Engineer: The target is a metal dependent phosphohydrolase from Paenibacillus curdlanolyticus: MIPLSTLTKAILIATEIHDGQTDKGGNPYILHPLRLLTKASTEDERIVAVLHDVLEDTSYRLQDLVTDGFSQSILDALTALTKLEGESYESFIVRIKQNELATKVKILDIADNMDISRIPTPSEQDIKRIEKYQQALRILYR

The starting antibody Fv, numbered sequentially along each chain (H: heavy, L: light), is: VH: QVQLQESGPGLVAPSQSLSITCTVSGFSLETHYVNWVRQPPGKGLEWLGMIGRVGTTHYNSALKSRLSISKDNSKSQVFLKMNSLHTDDTARYYCARSWKGNMAYWGQGTTVTVSS VL: DIVLTQSPASLSASVGETVTITCRASGNIKGHLAWYQQKQGKSPQLLVYYKGKLADGVPSRFSGSGSGTQYSLKINSLQPDDFGSYYCQHNYDYPNTFGGGTKLEIK

Predicted starting complex, target first:
């Protein structure tokens, strides 16, 4: 019997947690973290990328990550990537900037969210959202 | 097709140890958690502990010193051991698979009587 | 450890009535509460979990609600098959403790 690699375990968890969720275009939500995973450079970045939303308003807890054997580095990055109750977007980005692994993954996340080719008819609201993302990227790249 | 089946000794003397085996099918012990829960006759449910995907265990605080949970992934078996039995340990013992902390699949349970 | 206080301990009701069972936690469990039904001589069955979501196959006349430390299970239009015992359990942190149970009896 061959044990599951850490990356395989992360992929399984993400698919379990996001099963049945859809994005704004009606596509399976799991495709978003999977796209981020393919663009990440290191194994830790891949693990954090695929798991980046599992703590966001789901039944999966930080204690579950501990129980599942993820490293403190992974736990810290995922915690940083999870928006706090009442936190402004700007404060969230500033807090993410303090964690190098989280920053690298957030850059991938924003880039995927800004992909205009997946927005069938961009509204003025969509353009303003893209501007917000560009401002966030300027903070994260500093 | 998810199934869990408990197998235990039935009758055990006080001060001895209890060993119960949970045999599972329809899922991998590497992907899901298994919990142990007991129910004394006429009483409520008491969570005993669990074993996670990678073998991490958590236990009921009051029973922790007497409990041990382990598993054999290749045999699809989870083991509960309880030492220093008392007559108060008489109960129906269940294993249950959990996902996201919720126990959607339960075994039928096995009754263990602790008596002279 | 988080302690769950379930009330009432027992409850009598007629078919067609609506009943509510409550569960109070000793600390904030942020919606991580499940409800189980146990019929006489049977294993428990999951009814409701995280923030009131219904388990597969559970009729919509069951609903869970609550936040923070206070939670409830509501059963609309009781059916004969609904009589039995009900337990809350939290899964916010370990240990995952159960409430003391509520026995729901006909009449």
């Amino acid at each position: 019997m061959i044990p599951l690699s850490t990356l395989t375990k992360a992929i399984l968890i993400a698919t379990e947690i996001h099963d049945g969720q859809t994005d704004k275009g009606g596509n399976p939500y799991i495709l978003h973290p999977l796209r981020l995973l393919t663009k990440a450079s290191t194994e830790d970045e891949r693990i954090v990328a695929v798991l980046h939303d599992v703590l966001e308003d789901t039944s999966y807890r930080l204690q579950d990550l501990v129980t599942d054997g993820f490293s403190q580095s992974i736990l810290d990055a995922l915690t940083a990537l999870t928006k706090l109750e009442g936190e402004s977007y700007e404060s969230f980005i500033v807090r993410i900037k303090q964690n190098e692994l989280a920053t690298k993954v957030k850059i991938l996340d924003i880039a995927d969210n800004m992909d205009i080719s997946r927005i069938p008819t961009p509204s003025e609201q969509d353009i303003k959202r893209i501007e917000k993302y560009q401002q966030a990227l300027r903070i994260l790249y500093r | 097709q998810v199934q869990l089946q408990e197998s235990g000794p039935g009758l055990v003397a006080p001060s001895q140890s209890l060993s119960i085996t949970c045999t599972v099918s329809g899922f991998s012990l590497e992907t899901h958690y298994v919990n142990w829960v007991r129910q004394p006759p006429g009483k409520g449910l008491e969570w005993l502990g669990m074993i996670g995907r990678v073998g991490t265990t958590h236990y009921n605080s009051a029973l922790k010193s007497r409990l041990s949970i382990s598993k054999d992934n290749s045999k699809s078996q989870v083991f509960l051991k309880m030492n220093s039995l008392h007559t108060d340990d008489t109960a129906r013992y269940y294993c249950a698979r959990s996902w996201k902390g919720n126990m959607a699949y339960w075994g039928q349970g096995t009754t263990v009587t602790v008596s002279s | 450890d988080i302690v769950l206080t379930q009330s009432p301990a027992s409850l009598s009701a007629s078919v067609g009535e609506t009943v509510t069972i409550t569960c109070r936690a000793s600390g904030n469990i942020k919606g991580h509460l499940a409800w189980y039904q146990q019929k006489q001589g049977k294993s428990p069955q999951l009814l409701v979990y995280y923030k009131g979501k219904l388990a597969d196959g559970v009729p919509s006349r069951f609903s869970g609600s609550g936040s923070g430390t206070q939670y409830s299970l509501k059963i609309n239009s009781l059916q004969p098959d609904d009589f039995g015992s009900y337990y809350c359990q939290h899964n916010y942190d370990y240990p995952n403790t159960f409430g003391g149970g509520t026995k729901l009896e006909i009449k």

Analyst: All structures and effects here are predictions, with each effect judged by comparing modelled interfaces rather than by measurement.

Engineer: The first trial is H:T31I/L:Y94F. H:T31 has no consistent contact, and L:Y94 rests against target Q63. What happens?

Analyst: Predicted binding is far weaker. The complex cannot be placed reliably, so neither substitution can be singled out.

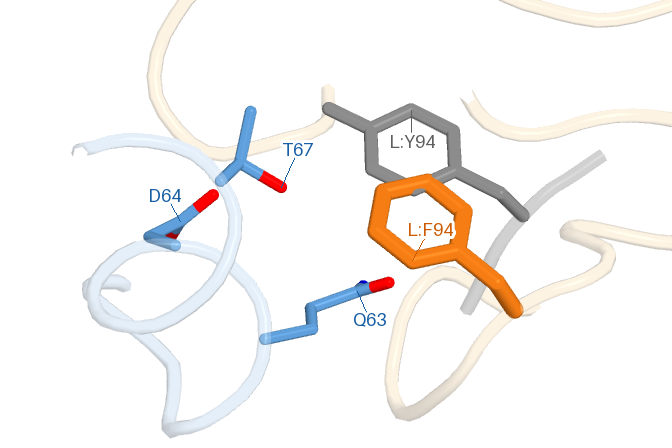
L:Y94F near target Q63, D64 and T67, with the old side chain gray, the new one orange and target residues blue. These views use one predicted model apiece and draw its polar contacts as dashes; the description keeps to bonds found in a majority of the models.

Engineer: What about H:N102Q, at a CDR-H3 position with no lasting target contact?

Analyst: It is predicted to bind better and becomes the parent. Glutamine makes no lasting contact either, so the contacts leave the gain unexplained.

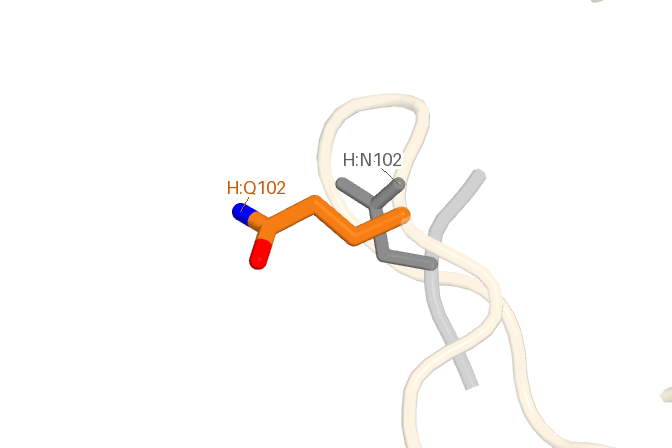
H:N102Q, with no target residue close enough to draw.

Engineer: H:W99 lies against target E16. How does H:W99N fare?

Analyst: It scores level with the parent and is not kept. Asparagine only grazes E16, while H:V54 gains contact with target K9. The large ring appears dispensable.

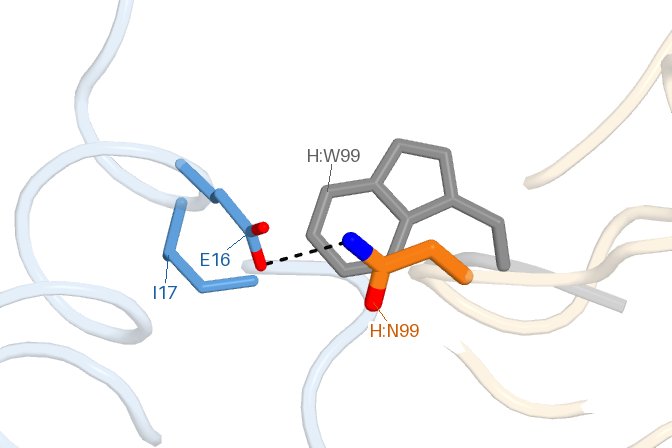
H:W99N near target E16 and I17.

Engineer: And H:G101D, where glycine just brushes target S59?

Analyst: Predicted binding is essentially unchanged, so glycine stays. Aspartate settles against S59, suggesting there is room for a side chain.

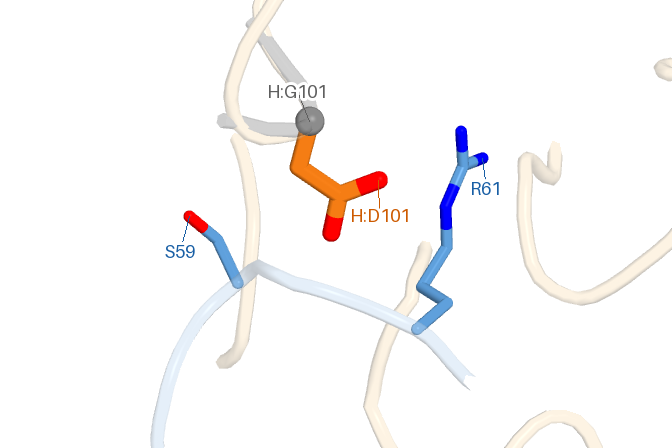
H:G101D near target S59 and R61.

Engineer: Next is H:V54K/H:W99R/L:Y94H. The old residues touch target D68, E16 and Q63, respectively.

Analyst: That scores far below the parent, with no dependable binding geometry. Adding positive charge near acidic residues is evidently not enough.

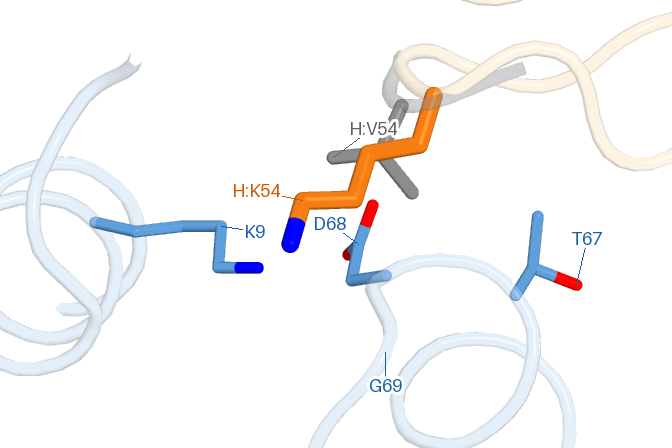
H:V54K near target K9, T67, D68 and G69.

Engineer: H:Y33 sits against target T67 and D68 and hydrogen-bonds to D68. What does H:Y33T do?

Analyst: It is predicted to bind far worse, and its placement becomes uncertain. Threonine keeps a hydroxyl but probably lacks the reach and broad surface of tyrosine.

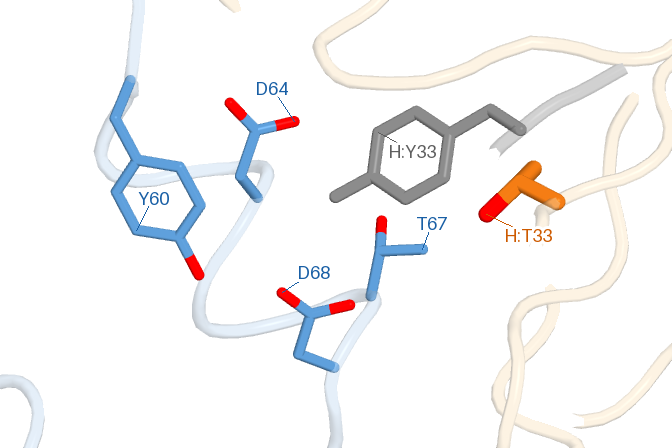
H:Y33T near target Y60, D64, T67 and D68.

Engineer: Consider H:R53N/H:V54T/L:N91R. H:R53 touches target I13 and forms salt bridges with E16 and D68. H:V54 touches D68, and the L:N91 backbone hydrogen-bonds to target R61.

Analyst: The variant underperforms badly in silico, and no reliable complex emerges. Losing the salt bridges could matter, as could placing arginine near R61.

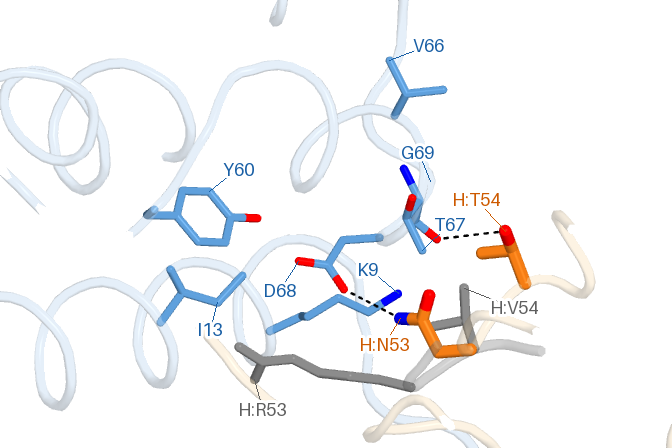
H:R53N/H:V54T near target K9, I13, T67 and D68.

Engineer: How about H:H58Q/H:K100R/L:N91Q? H:H58 hydrogen-bonds to target T67. H:K100 touches I17 and bonds to the E16 backbone, while its own backbone bonds to S59. L:N91 has that backbone bond to R61.

Analyst: Predicted binding is much weaker, with the docking unresolved. These fairly conservative substitutions may together disturb hydrogen-bond geometry.

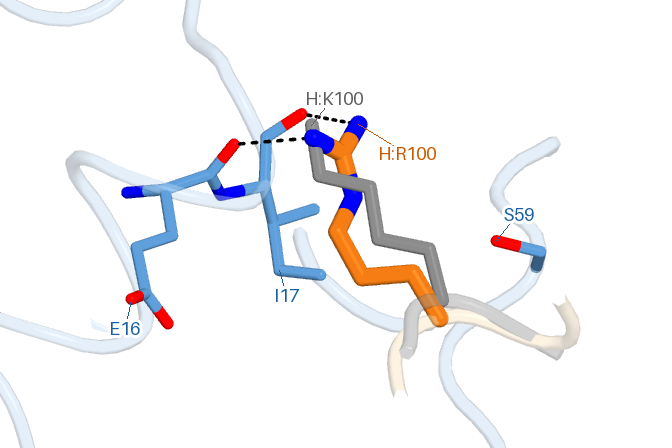
H:K100R near target E16, I17 and S59.

Engineer: H:Y33R replaces the tyrosine that contacts target T67 and D68. What follows?

Analyst: It scores far below the parent. Arginine touches T67 and forms salt bridges with target D64 and D68, but H:T56 loses its bond to the T67 backbone. New contacts elsewhere suggest the binder shifts. Ring shape seems to matter more here than charge.

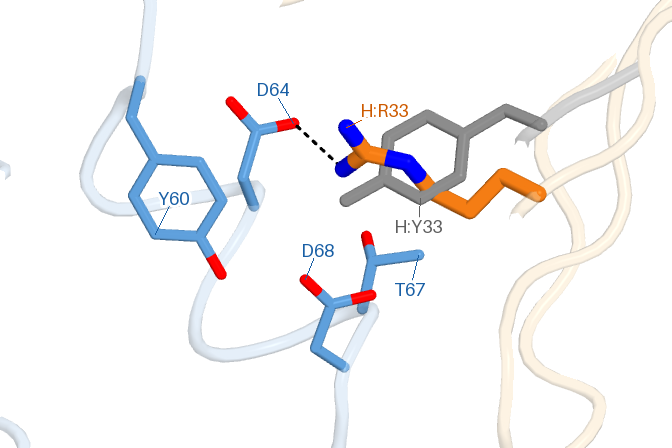
H:Y33R near target Y60, D64, T67 and D68.

Engineer: Now H:T31L/H:S98T/H:W99R. Of the old residues, only H:W99 consistently touches the target, at E16.

Analyst: This is predicted to bind far better and becomes the parent. H:L31 nestles against target L4 and L12, H:R99 forms a salt bridge with D19, and H:T98 makes no regular contact. H:E30 gains a bond to the L4 backbone and H:K100 to the D19 backbone, although H:K100 leaves I17 and L:Y50 loses its bond to the T58 backbone. Covering the hydrophobic patch plausibly helps, but no substitution is isolated.

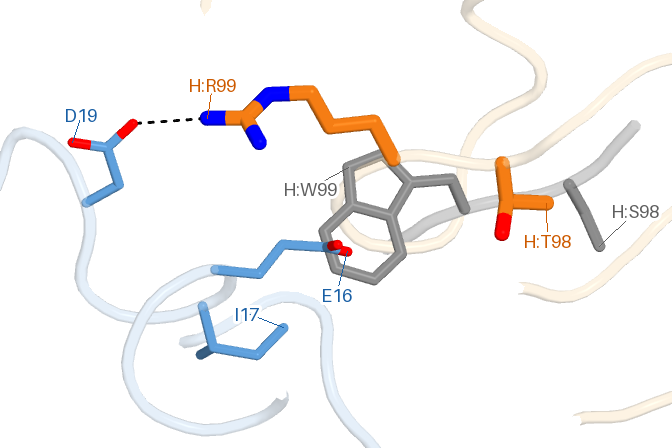
H:S98T/H:W99R near target E16, I17 and D19.

Engineer: What of H:Y33L/H:R99L/L:Y92F? H:Y33 now hydrogen-bonds to target D64 as well as D68, H:R99 pairs with D19, and the L:Y92 backbone bonds to R61.

Analyst: Predicted binding is weaker. H:L33 only skims D68, H:L99 lies against E16, and L:F92 keeps the backbone bond while leaning on R61. Losing the ring and hydroxyl of H:Y33 is a likely cause.

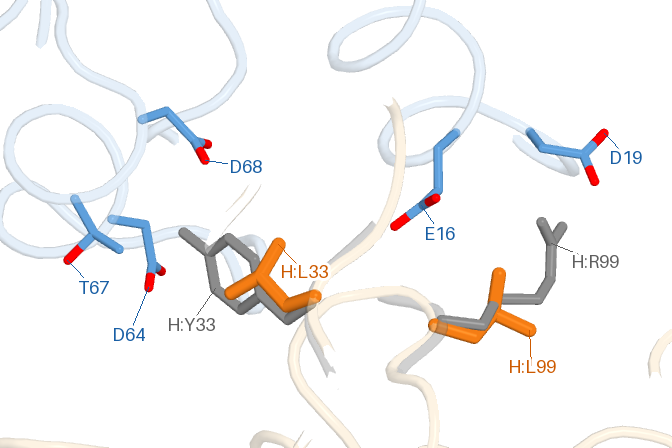
H:Y33L/H:R99L near target E16, D19, D64, T67 and D68.

Engineer: Then H:G101M/L:Y50F. The glycine grazes target S59, and the tyrosine covers D57, T58 and S59.

Analyst: The pair outperforms the parent in silico and replaces it. H:M101 reaches target Y60 and D64, while L:F50 keeps the tyrosine's contacts. Methionine may fill space that glycine leaves empty, though either substitution could contribute.

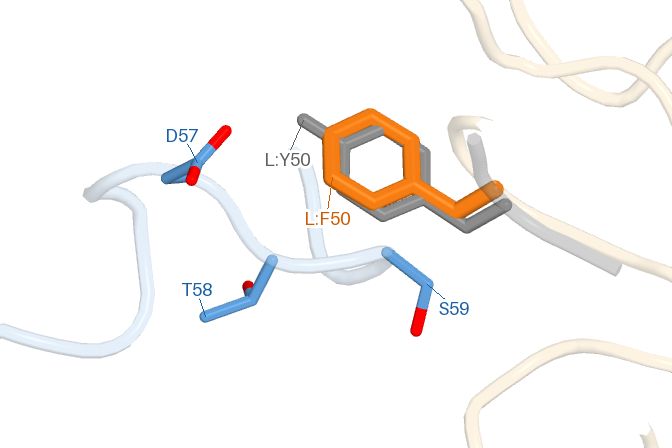
L:Y50F near target D57, T58 and S59.

Engineer: In H:E30I/L:N91Q, the glutamate touches target L4, and the asparagine lightly contacts S59 and R61. The result?

Analyst: It scores below the parent. H:I30 still touches L4, and the L:Q91 backbone bonds to R61. Polar contacts form with target E16 and D64, but H:L31 leaves L4, H:R99 leaves D19, and H:K100 loses its backbone bond to E16. That rearrangement may cost more than it returns.

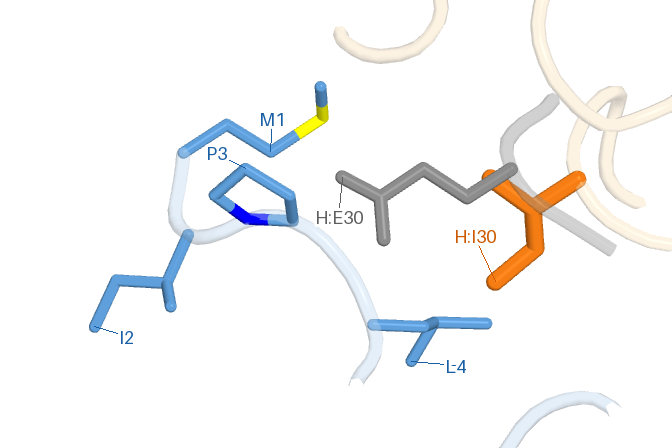
H:E30I near target M1, I2, P3 and L4.

Engineer: And H:L31F/H:R53G/H:K100L? H:L31 contacts target L4 and L12, H:R53 touches I13 and pairs with D68, and H:K100 bonds to E16, S59 and the D19 backbone.

Analyst: The combination is predicted to bind worse. H:F31 retains leucine's contacts, but H:G53 no longer engages the target. H:L100 touches E16 and I17 and keeps its backbone bonds, losing the bond to D19. Removing the two basic side chains probably hurts.

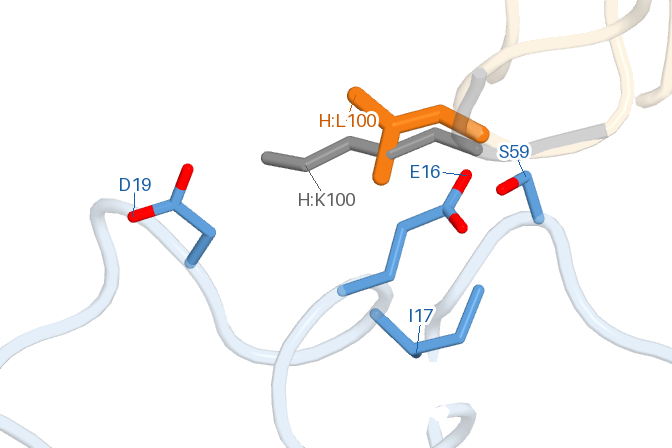
H:K100L near target E16, I17, D19 and S59.

Engineer: What about H:Y33A/H:R53K? Both old residues grip target D68, with the tyrosine also reaching D64 and T67, and the arginine I13.

Analyst: It underperforms in silico. H:A33 falls out of contact, and H:K53 keeps the D68 salt bridge but loses I13. Preserving that charge pair apparently cannot offset the missing contacts.

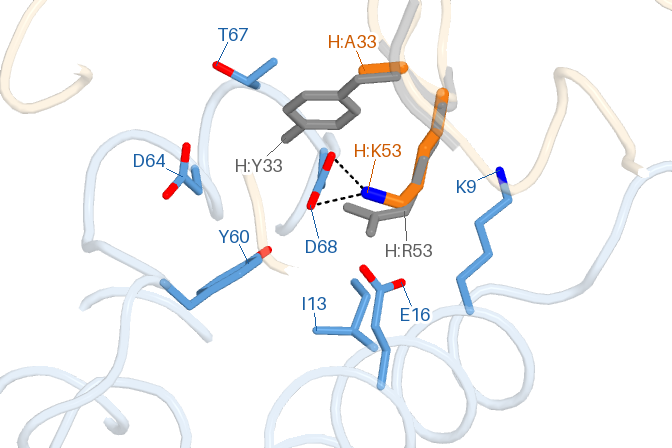
H:Y33A/H:R53K near target I13, D64, T67 and D68.

Engineer: Take H:R99P/L:F50V/L:Y92N. H:R99 pairs with target D19, L:F50 covers D57 through S59, and L:Y92 lies along R61.

Analyst: Predicted binding is weaker. H:P99 only brushes E16, L:V50 loses D57, and L:N92 hydrogen-bonds to R61 without lying against it. New polar contacts form elsewhere, but the smaller side chains may cover too little, and proline may strain CDR-H3.

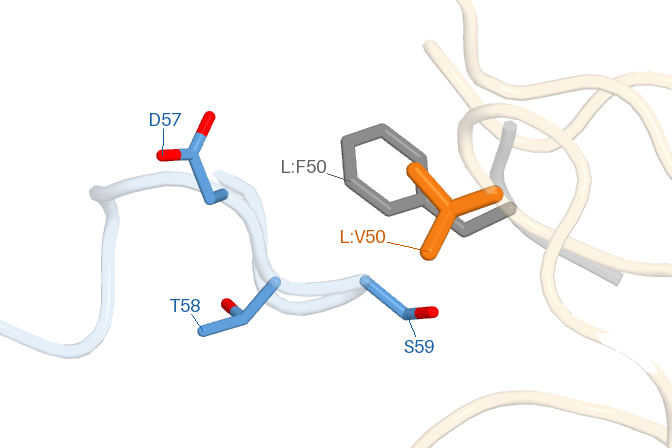
L:F50V near target D57, T58 and S59.

Engineer: What does H:R99L do alone, replacing the arginine paired with target D19?

Analyst: It scores about the same, so the parent stays. Leucine rests against E16 instead. The salt bridge therefore looks optional, which points toward the other substitutions in H:Y33L/H:R99L/L:Y92F as the cause of that decline.

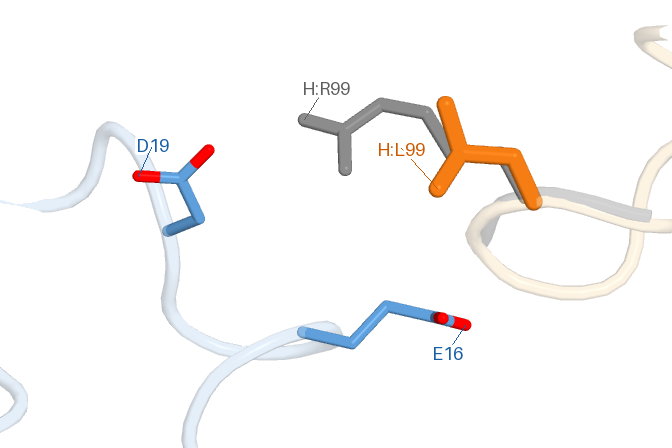
H:R99L near target E16 and D19.

Engineer: Which design comes out best overall?

Analyst: The one carrying H:T31L/H:S98T/H:W99R/H:G101M/H:N102Q/L:Y50F. It has a confidently modelled interface and is predicted to bind far better than the start: VH: QVQLQESGPGLVAPSQSLSITCTVSGFSLELHYVNWVRQPPGKGLEWLGMIGRVGTTHYNSALKSRLSISKDNSKSQVFLKMNSLHTDDTARYYCARTRKMQMAYWGQGTTVTVSS VL: DIVLTQSPASLSASVGETVTITCRASGNIKGHLAWYQQKQGKSPQLLVYFKGKLADGVPSRFSGSGSGTQYSLKINSLQPDDFGSYYCQHNYDYPNTFGGGTKLEIK

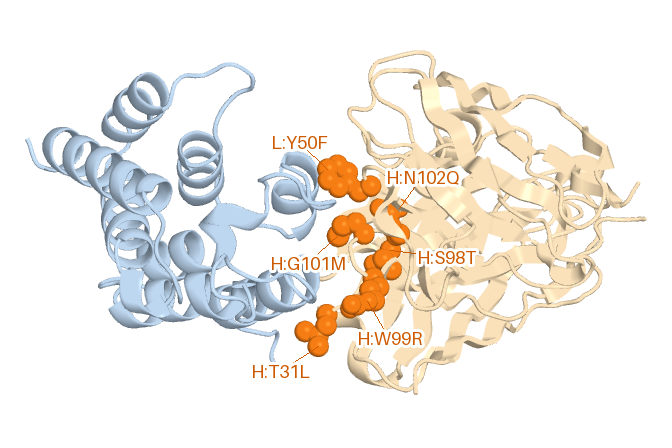
The whole final complex, with the target pale blue, the binder pale orange and side chains that differ from the start as orange spheres.

Engineer: So what does this target want from a binder?

Analyst: The predictions most clearly favor tyrosine at H:33, lying across target T67 and D68 and hydrogen-bonding to D68. They also favor arginine at H:53 beside I13 and D68, and lysine at H:100 along E16 and D19, although these are only changed in combinations. H:T56 and H:H58 add hydrogen bonds to T67.

Around that core, the higher-scoring designs put leucine at H:31 against target L4 and L12, and methionine at H:101 against Y60 and D64, again without individual proof. Aromatic rings at L:50 and L:92 cover the target's D57 to R61 loop. Glutamine is favored at H:102 for reasons the contacts do not reveal, and H:99 tolerates quite different side chains.

The predictions argue against shrinking H:Y33 or trading it for a charge, and against assuming that another salt bridge means a better interface. Changes at H:V54, L:N91 and L:Y94 also call for caution, since every combination involving them scores below its parent.